# Nanobody design against a bacterial DUF2283 domain-containing protein

Target sequence: MKPQVKYNKNSNILSIKLSKKKSVDSEIKGNIVIDFDENGEIVNIEIMKINLNEFAKIQKLASLRDLVKV

Starting nanobody, numbered sequentially along the chain: QVQLQESGGGLVQPGGSLRLSCAASGSISDLILIGWYRQDPGKGRELVALIILNRYINYAGSVKGRFTISRDNAKNTVYLEMSSLKPEDTAVYYCNANGLFTFSGTERFWGQGTQVTVSS

Here is the predicted structure of the unmutated complex.
């Protein structure tokens, strides 16, 4: 699966989906949640409290200019 | 296709330090994720340290305060500085990366691993 990056401006959540596999475990550190599959590989990352100004800074990174916006 | 090569592992005594390197064959600034995992024999891989979107850093609770991840984009290299090493840190350490896009659709890369052994 190709990585998918989505930003929800209403909830201020930036999501990175890396796999369609089922999440069986999660780790929460501050405003970051990382979901793992049964092999310990990352399925999804959510970064909360990302307002539009912070998201604009993320989009300015050359490698991330093609982020998909919701 | 990006290739990753880990180095810097070895045998150290408890309380010791090591610096692991992950050299990439391509630009690491374009990666969604790059970081370090470790694996004990007979267990799954554990996330150790991660750089997200070239901006956010996450550490496993068991290594926070002792390990530091960093990158040198000009050298396409990611480092793991390990200090205050404990026997529990004994594992094979792997560098892993996910790209945003590739022409081939390949988005995930693993290195071959480097052994870290902490024992007196």
């Amino acid at each position: 699966m190709k990585p998918q990056v989505k930003y929800n401006k209403n909830s201020n959540i930036l999501s990175i989906k890396l796999s369609k596999k089922k999440s069986v475990d999660s780790e929460i550190k501050g405003n970051i949640v990382i979901d793992f599959d049964e092999n310990g590989e990352i399925v999804n990352i959510e970064i909360m409290k990302i307002n539009l100004n912070e998201f604009a800074k993320i989009q300015k990174l050359a490698s991330l200019r093609d982020l998909v916006k919701v | 296709q990006v290739q990753l090569q880990e180095s810097g592992g070895g045998l150290v005594q408890p309380g010791g330090s090591l610096r692991l390197s992950c050299a990439a064959s391509g630009s690491i600034s374009d990666l969604i994720l790059i970081g370090w995992y470790r694996q004990d024999p007979g267990k799954g891989r554990e996330l150790v340290a991660l750089i997200i979107l070239n901006r956010y850093i996450n550490y496993a609770g068991s290594v926070k305060g002792r390990f530091t991840i960093s990158r040198d984009n000009a050298k396409n290299t990611v480092y793991l500085e390990m200090s205050s090493l404990k026997p529990e840190d004994t594992a094979v350490y792997y560098c892993n990366a996910n790209g945003l896009f590739t022409f081939s659709g390949t988005e995930r890369f693993w290195g071959q691993g480097t052994q870290v052994t902490v024992s007196s």

All structures and binding outcomes here are computed predictions, with no affinity measurements behind them.

## The binder's CDR3 and CDR2 loops

What does T106R in CDR3 do to the starting design, the first baseline?

Result: Computed binding is essentially unchanged, so the baseline stays. Neither threonine nor arginine keeps steady contact with the target, which suggests that the added charge has no partner.

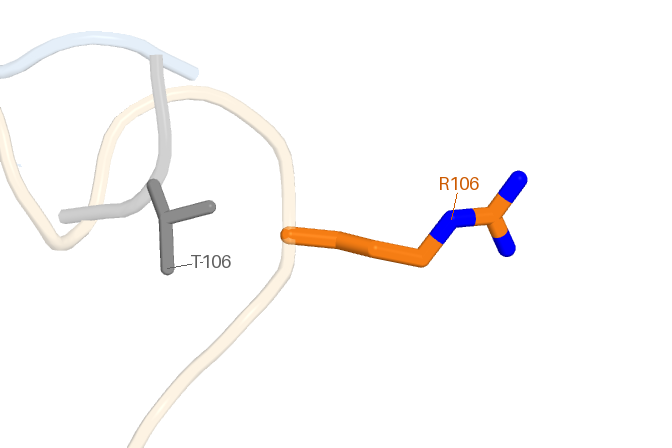
T106R, with no target residue near enough to draw; close-ups show old side chains in gray, new ones in orange and target residues in blue. Each close-up shows one of several predicted models, with close polar atoms joined by dashes; the text counts only contacts that most of the models share.

How does N54G in CDR2 fare?

Result: The predicted effect is neutral, and the substitution is not kept. Asn54 only grazes the target's Leu61, and glycine gives up that touch at no apparent cost.

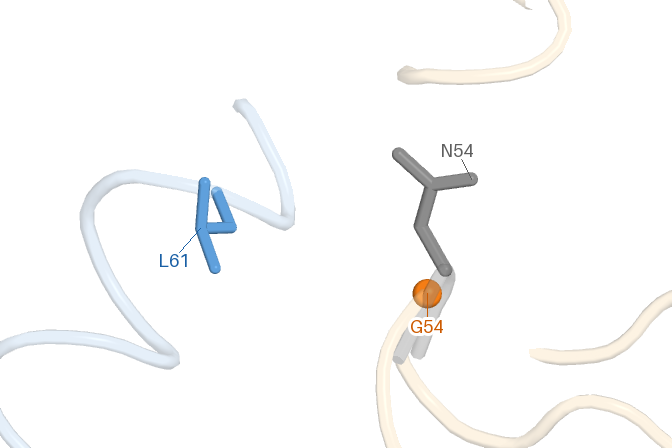
N54G, shown with target Leu61.

What happens when L33I in CDR1, Y56F in CDR2 and E107D in CDR3 are combined?

Result: Affinity is expected to stay about the same, and the baseline stands. Ile33 has a lighter hold than leucine on target Leu18 and Ile45. Phe56 still rests against target Ile47, Ile50 and Ile58 but lacks the hydroxyl that hydrogen-bonds to Glu54. Asp107 trades contact with target Lys2 and Pro3 for a hydrogen bond to the Lys2 backbone.

Elsewhere, binder Arg55 loses both its salt bridge to target Glu54 and its closeness to the like-charged Lys57, while binder Leu50 and Arg108 gain contacts with target Ile42. Losses and gains may cancel.

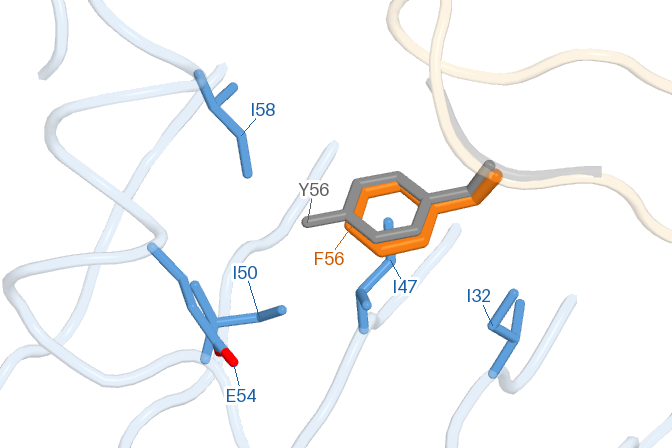
Y56F among target Ile47, Ile50, Glu54 and Ile58.

What follows from Y56R in CDR2?

Result: Computed binding goes down sharply, and the design is dropped. No reliable pose emerges, so the explanation is an inference from the baseline, where Tyr56 lies against target Ile47, Ile50 and Ile58. Phenylalanine keeps those contacts, whereas arginine would replace a flat, nonpolar ring with a charge that is costly to bury.

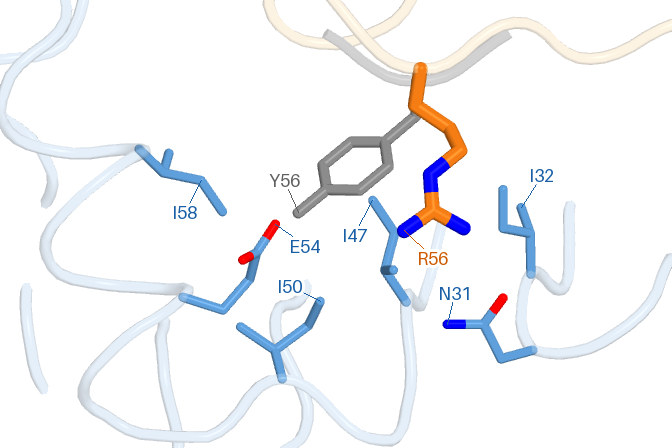
Y56R overlaid on the baseline pose, with target Ile47, Ile50, Glu54 and Ile58.

What is the effect of R108E in CDR3?

Result: This substitution is predicted to destabilize the complex severely and is discarded. The baseline's Arg108 forms a salt bridge with target Glu41, but the variant cannot be placed with confidence. Glutamate would set one negative charge beside another, so repulsion is a plausible cause. This design alone cannot show whether the bridge itself matters.

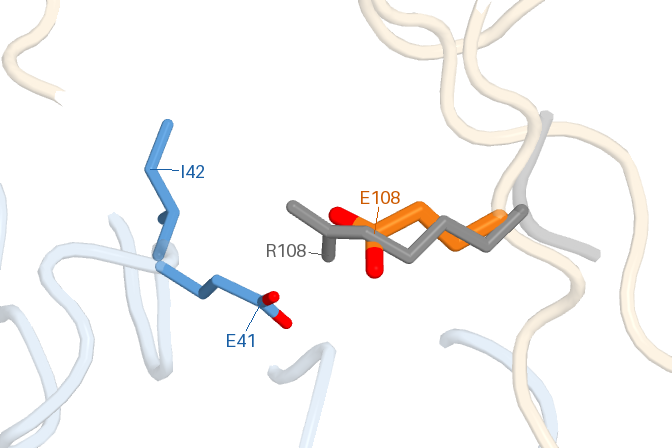
R108E overlaid on the baseline pose, with target Glu41 and Ile42.

## CDR2, CDR1 and the target's strands

How does the complex respond to N58Y in CDR2?

Result: The predicted effect is positive, and this design becomes the baseline. Asn58 reaches only target Ile34, while tyrosine also lies against Glu27 and Lys29, all of them strand residues. A broad ring can cover both a nonpolar side chain and the carbon stems of charged ones. That wider coverage probably outweighs the accompanying loss of the hydrogen bond from binder Tyr56 to target Glu54.

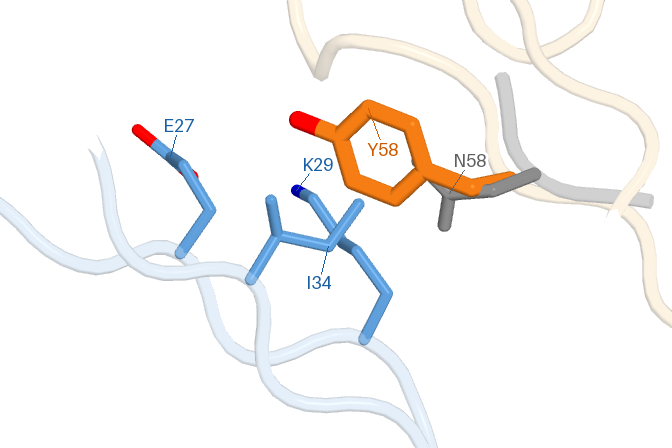
N58Y with target Glu27, Lys29 and Ile34.

What comes of I32V in CDR1 with F101S and T106R in CDR3?

Result: Computed binding holds level, and the Tyr58 baseline remains. The shorter Val32 keeps target Ile16 but loses Pro3. Position 101 has no lasting contact in either form, and Arg106 gives up threonine's faint touch on target Met1. The bond from binder Tyr56 to target Glu54 returns, perhaps offsetting these small losses.

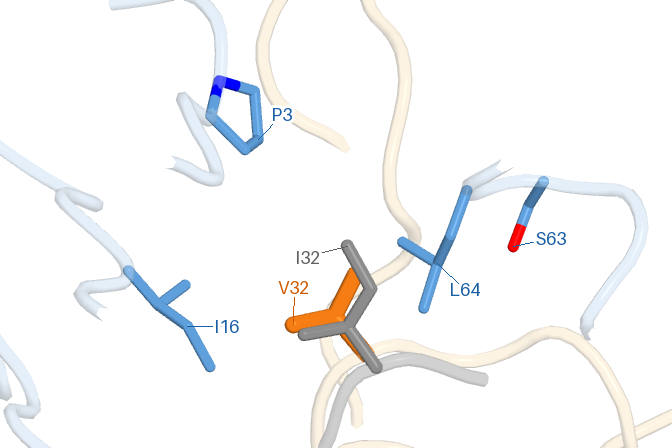
I32V with target Pro3, Ile16, Ser63 and Leu64.

What does D30N do in CDR1?

Result: No real change in affinity is expected, so Asp30 stays. Aspartate skims target Ser63, and asparagine makes a hydrogen bond to it. Such a bond may gain little because it replaces similar bonds to water.

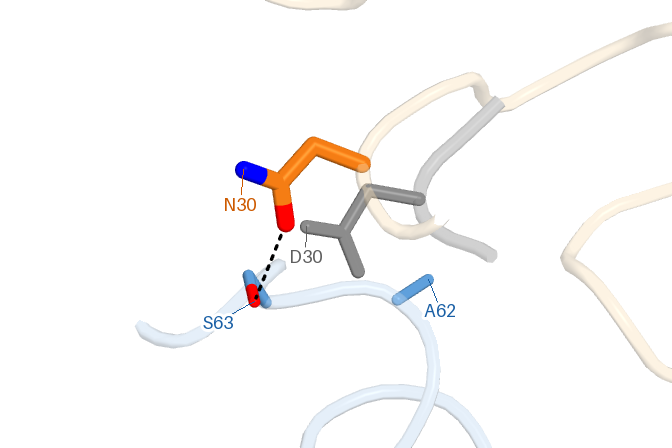
D30N beside target Ala62 and Ser63.

How do D30T in CDR1, L53Y in CDR2 and G105W in CDR3 fare together?

Result: The predicted effect is strongly negative, and none is carried forward. The variant yields no dependable pose. In the baseline, Asp30 brushes target Ser63, Leu53 nestles against target Ile16 and Leu64, and Gly105 shares a backbone hydrogen bond with target Met1. Tyrosine might crowd the leucine's site, or tryptophan might distort the loop, but no single substitution can be blamed.

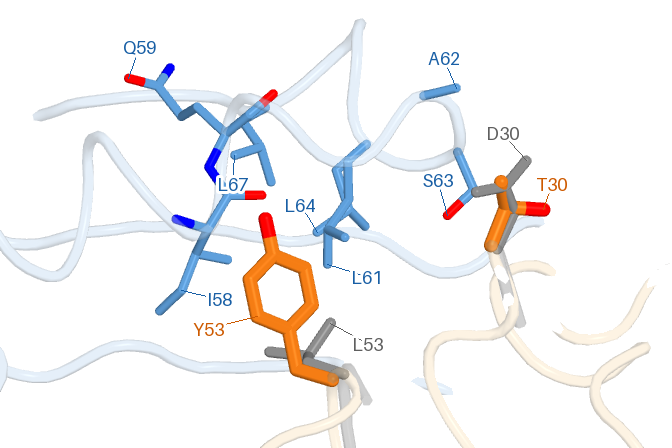
L53Y and D30T overlaid on the baseline pose, with target residues including Ile58, Leu61, Ser63 and Leu64.

## CDR3 and the surrounding contacts

What happens with F103S in CDR3?

Result: The modelled complex is about as stable as before, and the baseline is retained. Neither the large ring nor the small polar serine engages the target steadily.

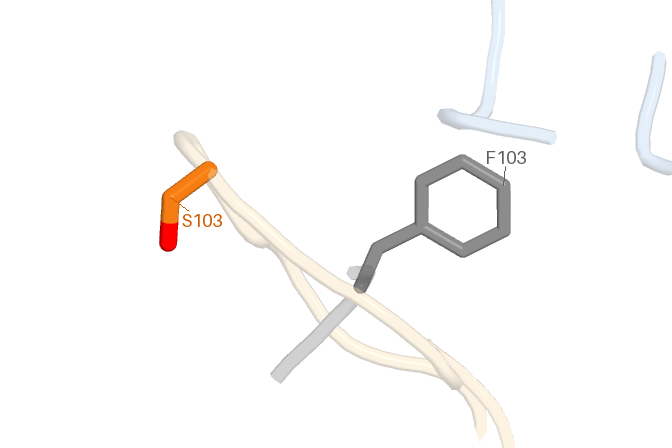
F103S, with no target residue close enough to show.

And with F103V at the same position?

Result: Again the predicted effect is neutral, and Phe103 stays. Valine also finds no lasting partner. With aromatic, polar and branched side chains faring alike, position 103 appears to lie outside the interface.

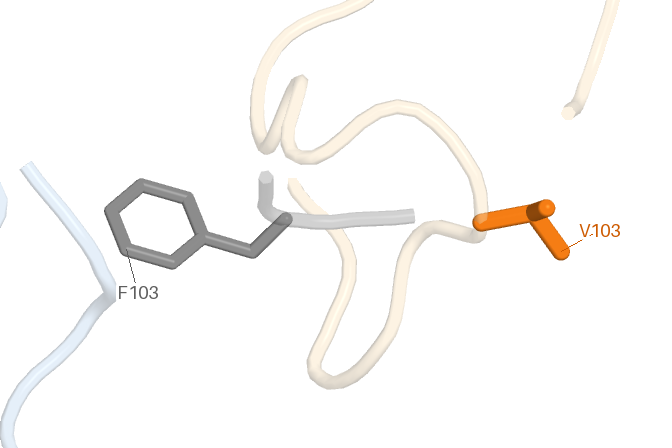
F103V, with no target residue within drawing range.

What do I32L in CDR1 and N98Q and R108I in CDR3 do together?

Result: Computed binding scarcely moves, so the baseline is unchanged. Leu32 preserves the contacts with target Pro3 and Ile16, and Gln98 adds a light touch on Pro3 to the one on Leu18. Binder Phe101 and Thr106 pick up target Lys2 and Pro3, respectively, while binder Leu33 loses target Leu18.

Ile108 gives up the salt bridge to target Glu41. The bridge therefore looks dispensable, which points to repulsion as the trouble with R108E.

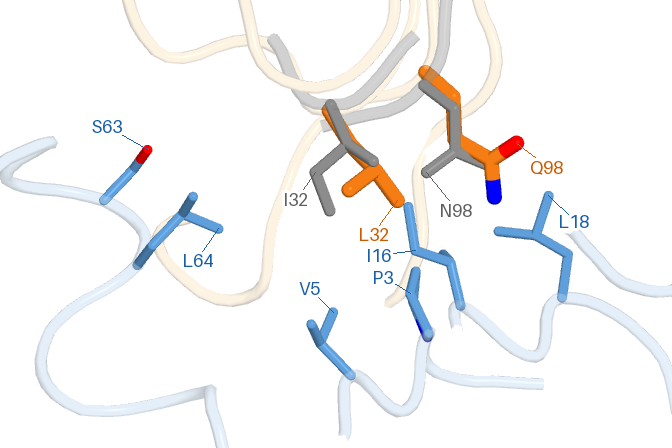
I32L and N98Q with target residues including Pro3, Ile16 and Leu18.

How does Y59W in CDR2 compare?

Result: Expected affinity is much the same, and the substitution is set aside. Tyrosine and tryptophan both only graze target Lys29, so the larger ring seems to cover no useful extra surface.

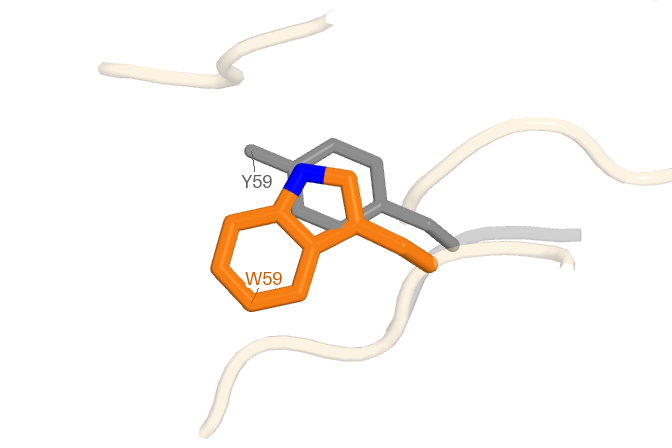
Y59W, with no target residue near enough to appear.

What follows from L100Y, G105A and R108I, all in CDR3?

Result: The net predicted effect is neutral, and the baseline holds. Tyr100 loses leucine's contacts with target Ser63 and Leu64. Ala105 replaces the backbone bond to target Met1 with glancing contacts along Met1, Lys2 and Pro3, and Ile108 merely brushes target Glu41. Binder Tyr58 also loses target Glu27.

Possibly in compensation, binder Phe101 takes over target Leu64, binder Ile32 reaches target Leu18, and binder Tyr56 regains its bond to target Glu54.

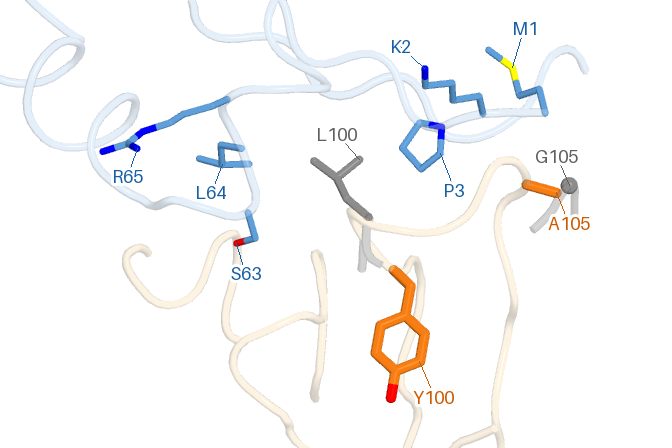
L100Y and G105A with target residues including Met1, Lys2, Pro3, Ser63 and Leu64.

What is the outcome of T102E, T106R and R108S in CDR3?

Result: The combination is expected to enhance affinity, and all three substitutions enter the new baseline. None of the new side chains contacts the target steadily. Position 102 had no partner before, Thr106's slight touch on target Met1 disappears, and so does Arg108's bridge to target Glu41.

Binder Tyr56 recovers its bond to target Glu54, but that also happens in neutral designs, so the contacts do not explain the gain. T106R alone was neutral in the starting design, and no substitution can be singled out here.

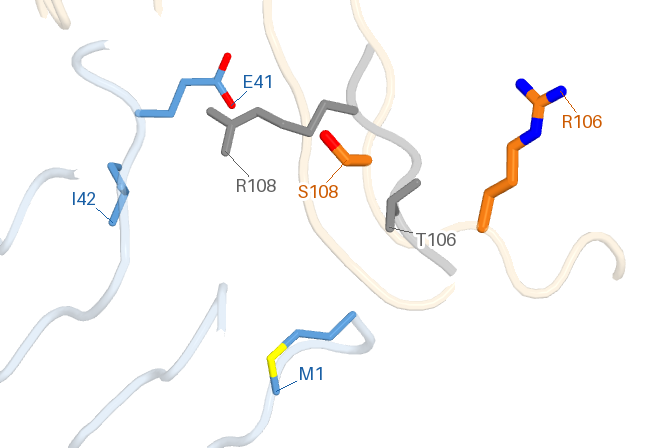
R108S and T106R with target Met1, Glu41 and Ile42.

What happens with G99R, F101S and S108R in CDR3?

Result: Computed binding stays roughly where it is, and Ser108 remains in the baseline. Arg99, like glycine, has no steady partner, Ser101 gains a faint contact with target Leu67, and Arg108 restores the bridge to target Glu41. Binder Leu100 and Arg106 reach target Leu18, but binder Ile32 loses target Pro3, and binder Glu107 loses both Lys2 and Pro3. The loop seems to swap contacts without net benefit.

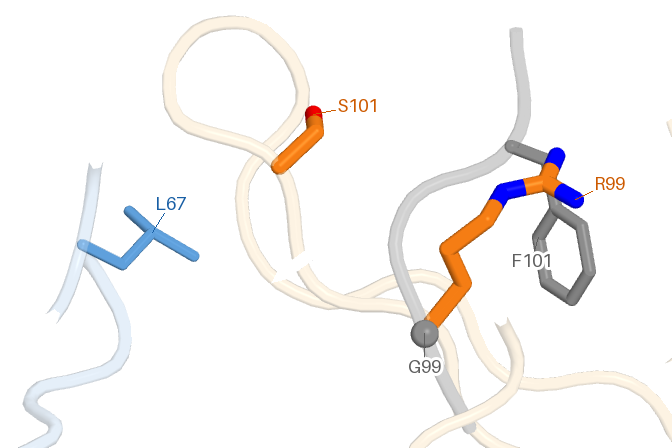
F101S and G99R with target Leu67.

## CDR2 and the target's helix

What does R55I in CDR2 do?

Result: This substitution is expected to reduce affinity and is not adopted. Arg55 forms a salt bridge with target Glu54 and lies along Lys57, despite their like charges. Isoleucine instead meets target Ile58 and Leu61, while binder Leu53 loses Ile58 and binder Tyr56 loses its bond to Glu54.

The new nonpolar contacts apparently fail to make up for these combined losses. The salt bridge may not be the whole explanation, since the neutral design containing Y56F also lacks it.

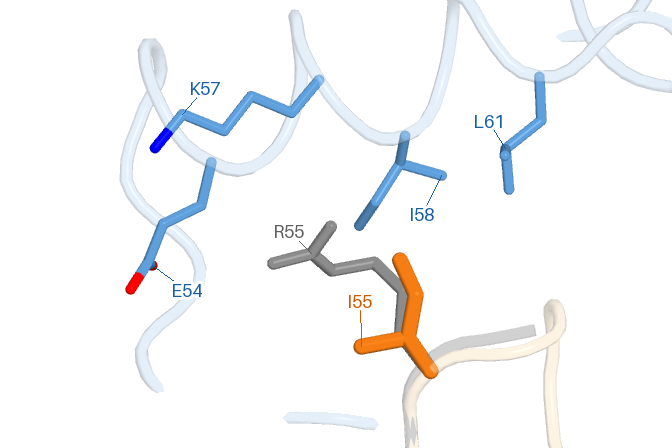
R55I with target Glu54, Lys57, Ile58 and Leu61.

## The whole interface

The best design carries N58Y, T102E, T106R and R108S. Its computed binding is far better than the starting design's, and its interface is predicted with moderate confidence.

Final sequence: QVQLQESGGGLVQPGGSLRLSCAASGSISDLILIGWYRQDPGKGRELVALIILNRYIYYAGSVKGRFTISRDNAKNTVYLEMSSLKPEDTAVYYCNANGLFEFSGRESFWGQGTQVTVSS

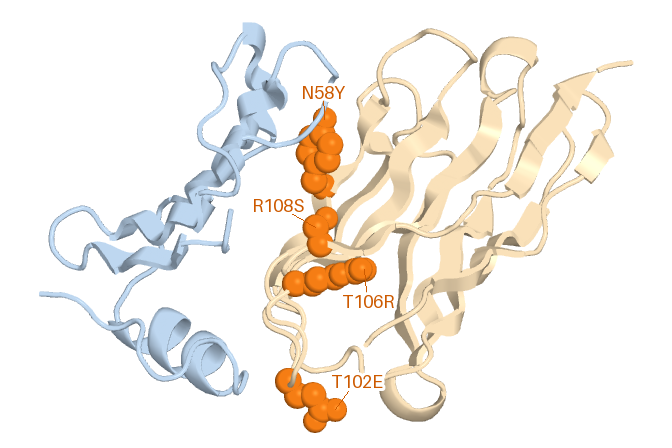
The final complex, with the target in pale blue, the binder in pale orange and the side chains that differ from the start as orange spheres.

The predictions favor a largely nonpolar interface carried by CDR2 and CDR1. Binder position 56 suits an aromatic ring against target Ile47, Ile50 and Ile58, and position 58 suits tyrosine across target Glu27, Lys29 and Ile34. At 55, arginine is preferred to isoleucine beside target Glu54.

Aliphatic side chains at binder positions 32, 33, 52 and 53 cover the target's Pro3, Leu14, Ile16, Leu18, Ile32 and Ile45, and conservative changes at 32 and 33 are tolerated in combinations. The framework, never varied, adds Leu47 against target Phe36 and Ile42, plus a backbone bond from Arg45 to target Asn39.

CDR3 is more permissive. Its Leu100 and Glu107 meet the target's N-terminus, and the predictions favor Glu102, Arg106 and Ser108 as a set, with no need for a salt bridge to target Glu41. They argue against arginine at 56, glutamate at 108, isoleucine at 55, and the combination of D30T, L53Y and G105W.